The target is an acyl carrier protein phosphodiesterase from Apibacter, and the sequence shown may be one domain of it. The site is a largely helical surface where nonpolar side chains lie among acidic residues and exposed backbone groups. The binder is a helical minibinder of 93 residues.

Target sequence: MNIVAHQLLSYQIPDIQLGNVLGEIVRGKGYQNYPQSIATGILLHRHIDSFTDSHPIVKETTSIFHQSYGKFAPIITDVIYDYFLIKNWHLFWDEDFELFKKSCYDLVQCTEILFPKKLDTILNSLIEDDWFEKYSTYEGIEWTLHHLTKKSKFNQSIADMGNSIKEIYLQEKKIERHFLEFFPQLQIFCKEFIIKLMPEYDILIQQNNAHRL

Starting binder: DEELLRRIERAGEKSKGDPKKEKVQKKLMELFKDEGGDEENEKMVEDIIEDMKKVEDINMKVLFKVLLWQTILKNISDENPEIKQDLQKLRIF

Here is the predicted structure of the unmutated complex.
Amino acid sequence: MNIVAHQLLSYQIPDIQLGNVLGEIVRGKGYQNYPQSIATGILLHRHIDSFTDSHPIVKETTSIFHQSYGKFAPIITDVIYDYFLIKNWHLFWDEDFELFKKSCYDLVQCTEILFPKKLDTILNSLIEDDWFEKYSTYEGIEWTLHHLTKKSKFNQSIADMGNSIKEIYLQEKKIERHFLEFFPQLQIFCKEFIIKLMPEYDILIQQNNAHRL
Amino acid sequence: DEELLRRIERAGEKSKGDPKKEKVQKKLMELFKDEGGDEENEKMVEDIIEDMKKVEDINMKVLFKVLLWQTILKNISDENPEIKQDLQKLRIF
């Protein structure tokens, strides 16, 4: 899953949201340098990725892209699942997507001094280029996948993932069905994970949550 | 730690114009300098937590919570059980 989903799966609890963002950079036991509420968000970030990557339904989606993109196919799945989350936003959250987006950007901007300097460029790009908006359209998805191919930490010798947009379009109903079946299971997993580590958040999740099942 | 000091100073910049935020940041800086005894530092932690509750800016509360946590960790004496209690107070807040 990508940043839009990770933020939604933090159930609008600012400590969990911050921890989830920090999960991009905080490795190993580094979560111990944070209060348990933020550390829970760091660990949640890792478990979202692990749960998603190992899930049979997600593997079915990723298999569409394996022939052309090999080990990079899961990147395409992560990006397109954020697109289907936004397309179906009203099924998962009561607050308008634009207000949710603004609240996420405000949190990142306010807490930016907690991030390493090398992330300043990435976090500024998130807000300045409005990456949440880019995930909301096929044009934005294509741009994102092209950008990730050019800026991949692995190298530029991989096939341009932006070219996957044609197959995404042709398989749209199948991929959307996979997402809609998968995402509620991930929501339940994240809710249970948070409550297990922060039992006091159970009431907050009930109050903040317009979740399905 | 020089990075923690810089972060507390930058939190001061984000706090300008809001007396409630400024009060928290100033007390965080005093705790960071650790010029009091263990009893005085524990009282300072409790005072900071109470002042943080009065801050209306939710995002600044989260920032201050992380800075307080890291400041308490920096001030760990070898066998000080009261530090564990201070960390537990922050868990619920």
């Amino acid at each position: 899953m990508n940043i839009v989903a990770h933020q939604l799966l933090s159930y609008q609890i600012p400590d969990i949201q911050l921890g989830n963002v920090l999960g991009e950079i905080v490795r190993g036991k580094g979560y111990q340098n944070y209060p348990q509420s933020i550390a829970t968000g760091i660990l949640l970030h890792r478990h979202i990725d692990s749960f998603t990557d190992s899930h049979p339904i997600v593997k079915e989606t990723t298999s569409i892209f394996h022939q052309s993109y090999g080990k990079f196919a899961p990147i395409i799945t992560d990006v397109i699942y954020d697109y289907f989350l936004i397309k179906n936003w009203h099924l998962f959250w009561d607050e308008d997507f634009e207000l949710f987006k603004k609240s996420c950007y405000d949190l990142v901007q306010c807490t930016e001094i907690l991030f390493p300097k090398k992330l300043d460029t990435i976090l500024n790009s998130l807000i300045e280029d409005d990456w949440f908006e880019k995930y909301s359209t096929y044009e934005g998805i294509e741009w994102t996948l092209h950008h990730l191919t050019k800026k991949s930490k692995f190298n530029q010798s991989i096939a341009d993932m932006g070219n996957s947009i044609k197959e995404i379009y042709l398989q749209e109903k199948k991929i959307e069905r996979h997402f809609l079946e998968f995402f509620p299971q991930l929501q339940i997993f994240c809710k249970e994970f948070i409550i297990k580590l922060m039992p006091e958040y159970d009431i907050l999740i009930q109050q903040n949550n317009a979740h399905r099942l | 730690d020089e990075e923690l000091l810089r972060r507390i100073e930058r939190a001061g910049e984000k706090s300008k114009g809001d007396p409630k935020k400024e009060k928290v940041q100033k007390k965080l800086m005093e705790l960071f300098k650790d010029e009091g005894g263990d009893e005085e530092n524990e009282k300072m932690v409790e005072d900071i937590i109470e002042d943080m509750k009065k801050v209306e800016d939710i995002n600044m509360k989260v920032l201050f919570k992380v800075l307080l946590w890291q400041t308490i960790l920096k001030n760990i004496s070898d066998e000080n059980p009261e530090i564990k209690q201070d960390l537990q107070k922050l868990r619920i807040f």

All structures and binding changes described here come from computation, and none has been checked by experiment.

In the starting model, binder helix 4 supplies most of the interface. Its I58, N59, M60, V62, L63 and V66 cover a patch that includes target P14, L18, I38, L107, C110 and L114. Along the same helix, K65 pairs with target D15, while W69 and L73 meet the target stretch from N33 to P35. Binder helix 1 sets R7, R10 and K14 against the target segment from Q109 to L114, and helix 5 reaches the target through R91.

What does V62L do? Binder V62, in helix 4, rests against target P14 and L18.

Prediction: This design is a far poorer predicted binder than the start. The binder shifts, L62 meets target I188 instead, and binder R7, K14 and I58 each lose an interaction. Leucine is nonpolar like valine but reaches farther, so it probably overfills the space.

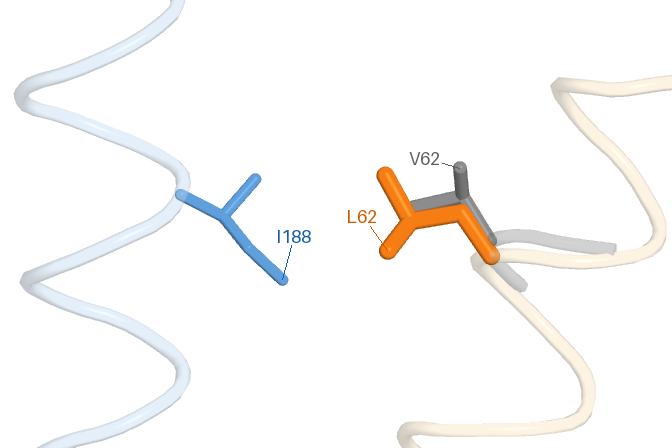
V62L near target I188, with the old binder laid onto the new pose, the old side chain gray, the new one orange and the target residue blue. Each close-up shows one of several predicted models, with close polar atoms joined by dashes; the text follows the consensus of the predictions, so the two can differ.

How does K65E fare? Binder K65, also in helix 4, forms a salt bridge with target D15, touches target P35 and hydrogen-bonds to target S37.

Prediction: Computed binding falls far below that of the start. The binder cannot be placed reliably, so the contacts of E65 are unknown. A likely cause is that the edit replaces an attraction to target D15 with repulsion between two negative charges.

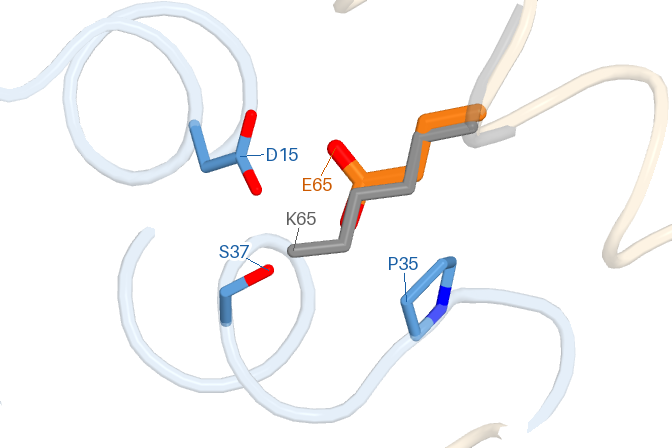
K65E, shown with target D15, P35 and S37.

What follows from V66G? Binder V66 sits in helix 4 among target Y34, I38 and L114.

Prediction: The result is a much poorer predicted binder than the start, with no dependable placement on the target. Glycine has no side chain to bury among these nonpolar residues, and its flexibility may also loosen the helix.

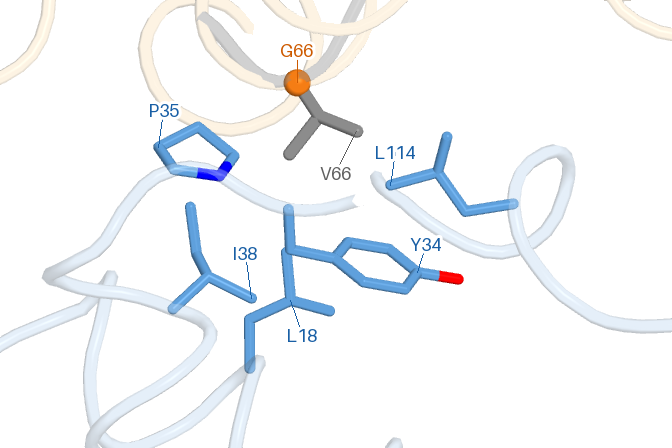
V66G laid onto the earlier pose, with target L18, Y34, P35, I38 and L114.

What happens with N59M? In helix 4, binder N59 lies against target L107 and C110.

Prediction: Compared with the start, this is a far poorer predicted binder, and its position on the target is uncertain. Methionine might seem suited to such nonpolar neighbors, but its longer side chain may not fit where the compact asparagine does.

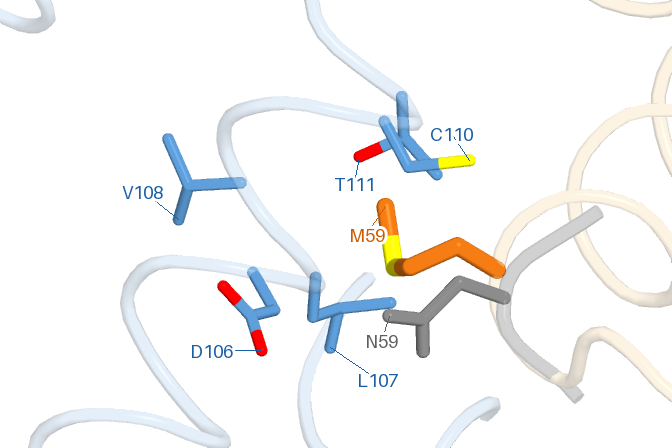
N59M laid onto the earlier pose, with target residues including L107 and C110.

Where does K65R rank? It keeps the positive charge of the binder lysine that meets target D15, P35 and S37.

Prediction: It ranks far below the start in modelled binding, and no reliable arrangement emerges. Charge alone therefore seems insufficient here. Arginine's broad, flat end group may be hard to accommodate where lysine's small amine fits.

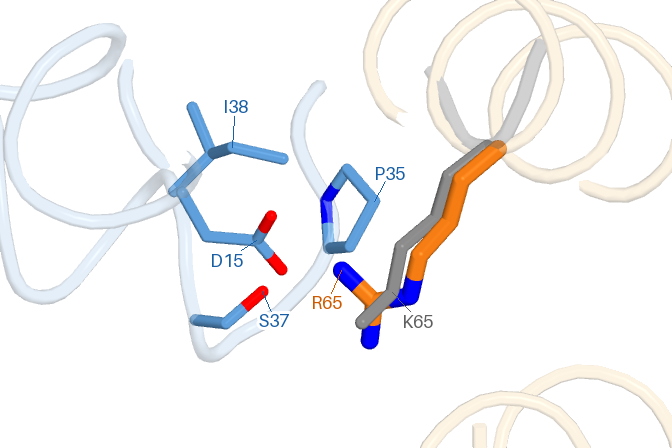
K65R laid onto the earlier pose, with target D15, P35, S37 and I38.

What is the effect of R7Q? Binder R7, in helix 1, hydrogen-bonds to the backbone of target I113 and L114 and leans on the latter residue.

Prediction: The edit gives a much poorer predicted binder than the start. Q7 makes no lasting contact, the binder shifts, and its R10, K14 and I58 each lose an interaction. The shorter, neutral glutamine probably cannot hold helix 1 against the target backbone as arginine does.

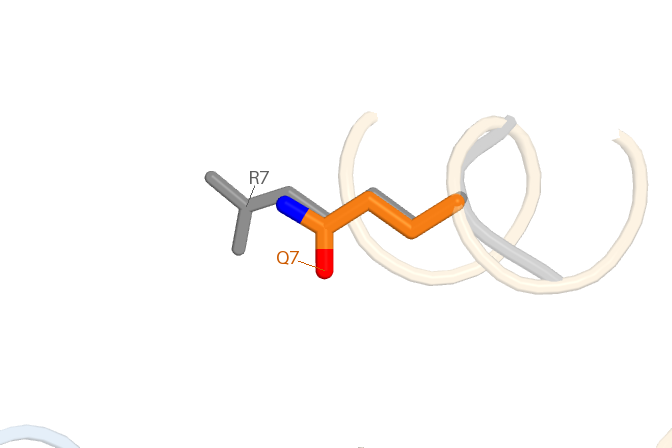
R7Q, with the old binder laid onto the new pose and no target residue near enough to draw.

How does K65N compare? It puts a short, neutral amide in place of the binder lysine paired with target D15.

Prediction: This is a poorer predicted binder, so the start remains the best design so far. The binder adopts a different pose, in which N65 only grazes target L213. Taken together, the edits at position 65 suggest that lysine's charge, reach and shape all matter.

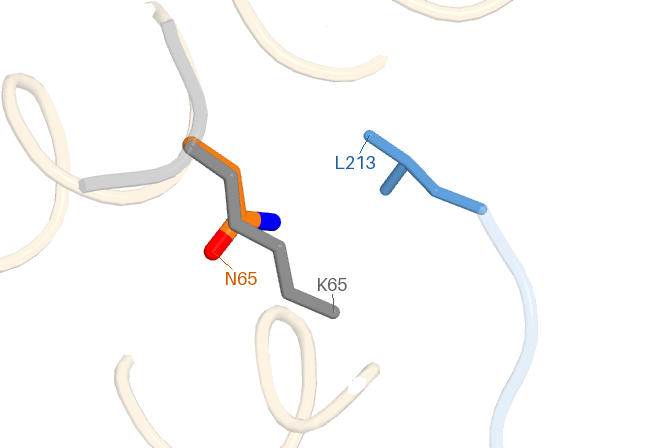
K65N near target L213, with the old binder laid onto the new pose.

What comes of Q88D? Binder Q88 lies in helix 5 and has no consistent contact with the target.

Prediction: The design is a better predicted binder than the start, and Q88D is carried forward. D88 also lacks a lasting partner in this model, so the contacts do not explain the gain.

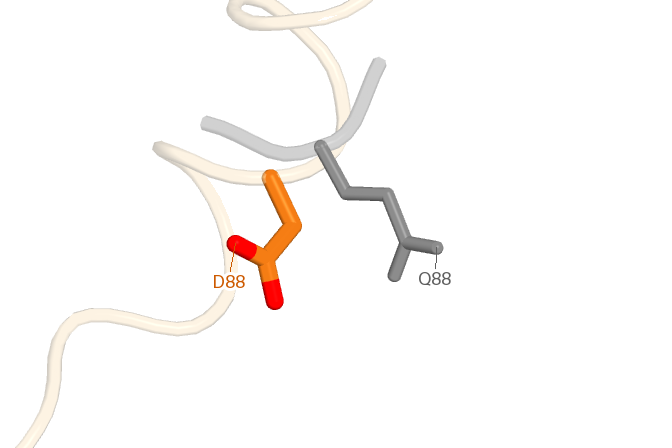
Q88D, with no target residue close enough to draw.

With Q88D in place, what does R91L do? In this design, binder R91 in helix 5 rests against target Q36.

Prediction: A far better predicted binder results, and Q88D + R91L becomes the best design so far. L91 itself only brushes target P35. However, binder D88 gains a hydrogen bond to the backbone of target Q36 and binder I92 meets target E200, while binder W69 loses a hydrogen bond to the backbone of target N33. Replacing the long, charged arginine may let this end of the binder settle closer, with much of the benefit arising through neighboring residues.

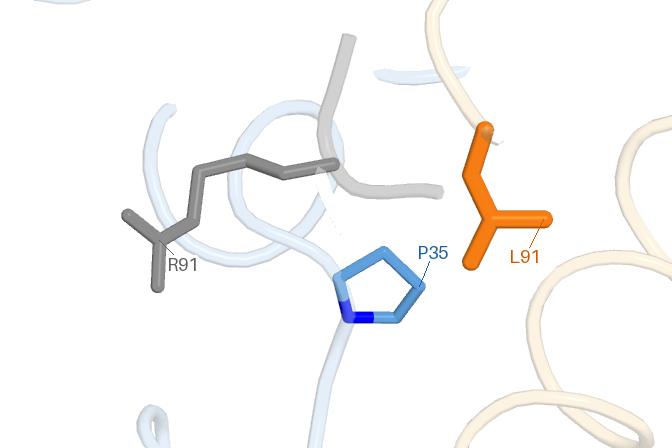
R91L near target P35, with the old binder laid onto the new pose.

What changes with A11L? Binder A11, in helix 1, makes only glancing contact with target I113.

Prediction: Expected binding is about level with the best design so far, and the edit is not kept. L11 sits more fully against target I113, and binder W69 and Q70 gain contacts with target N33. These additions bring no clear benefit, for reasons the contacts do not reveal.

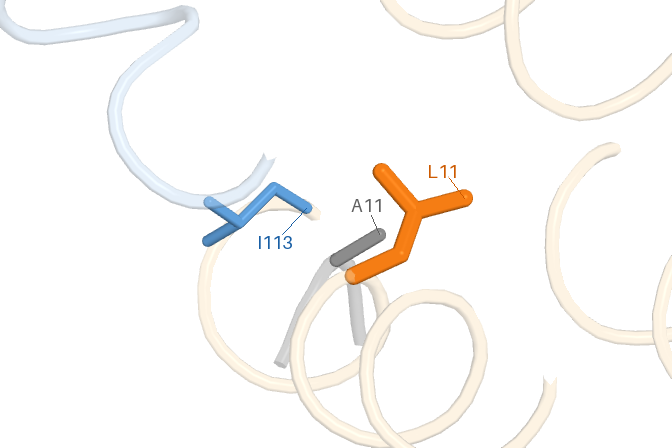
A11L, shown with target I113.

How does R7K turn out? In the best design so far, binder R7 lies against target I113 and L114 and hydrogen-bonds to the backbone of both.

Prediction: It is a comparable predicted binder, and R7 stays. K7 touches those two residues only lightly, without the hydrogen bonds. A long, positive side chain may thus be enough, which would fit the loss with glutamine. That comparison is tentative, because R7Q is made in a design lacking the helix 5 edits.

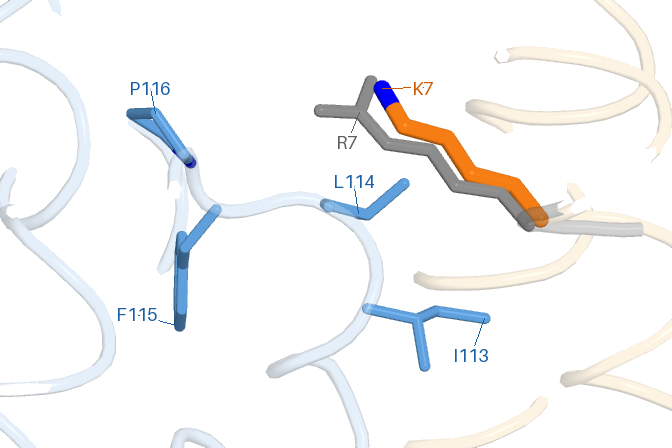
R7K, shown with target I113, L114, F115 and P116.

What about E46L? Binder E46 belongs to helix 3 and has no regular partner on the target.

Prediction: This design is a better predicted binder, making Q88D + R91L + E46L the best design so far. L46 has no lasting target contact either, although binder Q70 gains a hydrogen bond to the backbone of target N33. The effect is presumably indirect, perhaps through leucine steadying the binder's own fold.

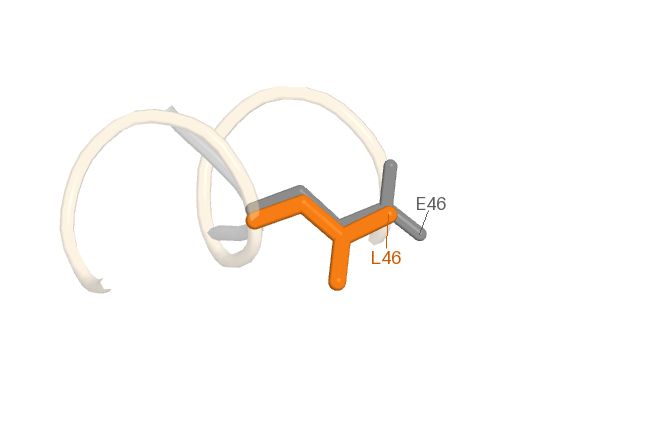
E46L, with no target residue near enough to show.

How does V62Y fare? Binder V62 now nestles against target P14, D15 and L18.

Prediction: The design is a far poorer predicted binder than the best so far, and valine stays. Y62 meets target P14, L18 and L107, and binder K65 gains contact with target P35. Meanwhile, binder R7 loses its packing against target I113 and L114 and its hydrogen bond to the latter. As with leucine here, a larger side chain seems to disturb the fit as far away as helix 1.

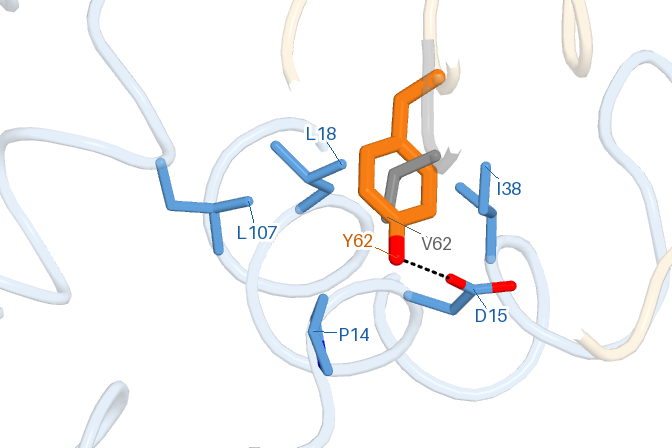
V62Y, shown with target P14, D15, L18, I38 and L107.

What is the effect of D88T? Binder D88 now lies against target P35 and Q36 and hydrogen-bonds to the backbone of the latter.

Prediction: Threonine makes a poorer predicted binder than the best design so far and is not kept. T88 retains the hydrogen bond but not the close packing. Binder V66 also loses contact with target I38, while binder W69 gains a hydrogen bond to the backbone of target Q32. The branched shape or the missing charge may be responsible.

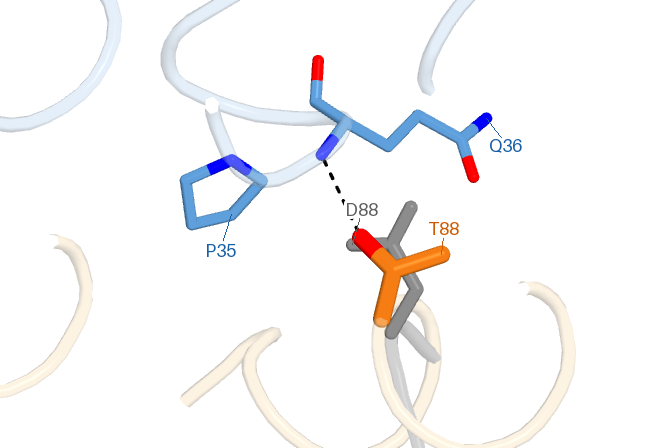
D88T, shown with target P35 and Q36.

What does D88P do? It replaces the same helix 5 aspartate, which contacts target P35 and Q36.

Prediction: Modelled binding is poorer than for the best design so far, so D88 stays. P88 only skims target Q36 and makes no hydrogen bond to it. Proline has neither a polar side chain nor a backbone NH, and it may also distort the helix.

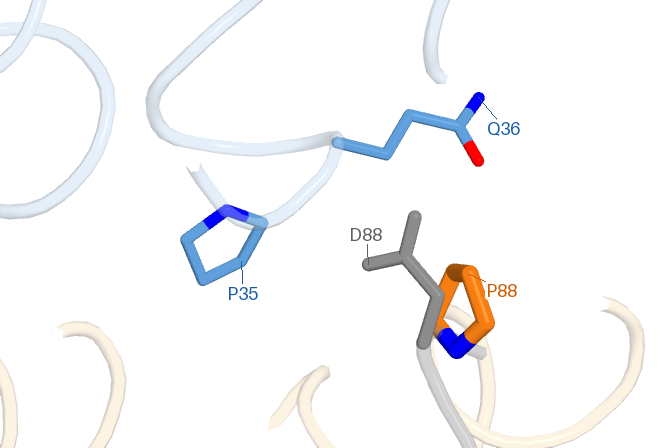
D88P, shown with target P35 and Q36.

The best design overall is E46L + Q88D + R91L, a far better predicted binder than the start, with a confidently modelled interface.

Final binder: DEELLRRIERAGEKSKGDPKKEKVQKKLMELFKDEGGDEENEKMVLDIIEDMKKVEDINMKVLFKVLLWQTILKNISDENPEIKQDLDKLLIF

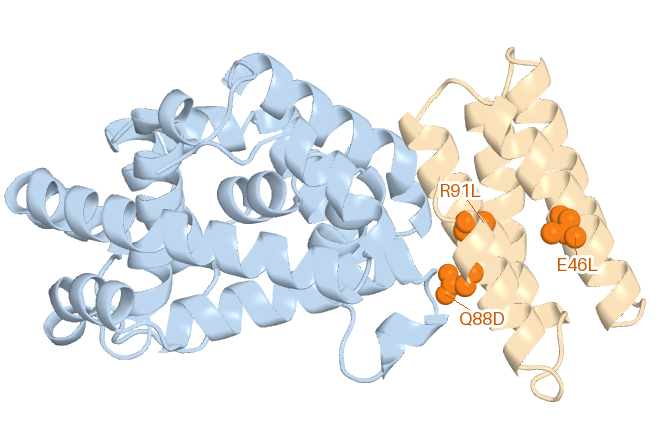
The whole final complex, with the target pale blue, the binder pale orange and the side chains of E46L + Q88D + R91L as orange spheres.

Against this target, the predictions favor a closely fitted helix 4. They prefer a compact valine at binder position 62 against target P14 and L18, a nonpolar side chain such as valine at 66 among target Y34, I38 and L114, and asparagine over methionine at 59. At binder position 65, lysine suits target D15 better than glutamate, asparagine or even arginine. In helix 1, position 7 appears to need a long, positive side chain beside target I113 and L114. Binder K14, L63 and W69 also line the interface, but their preferences are untested.

Beside target P35 and Q36, the predictions favor aspartate at binder position 88 and leucine over arginine at 91. They also favor leucine at binder position 46, despite its lack of steady target contact. They argue against enlarging binder residues 59 or 62, placing glycine at 66, replacing K65, putting glutamine at 7, or exchanging D88 for threonine or proline.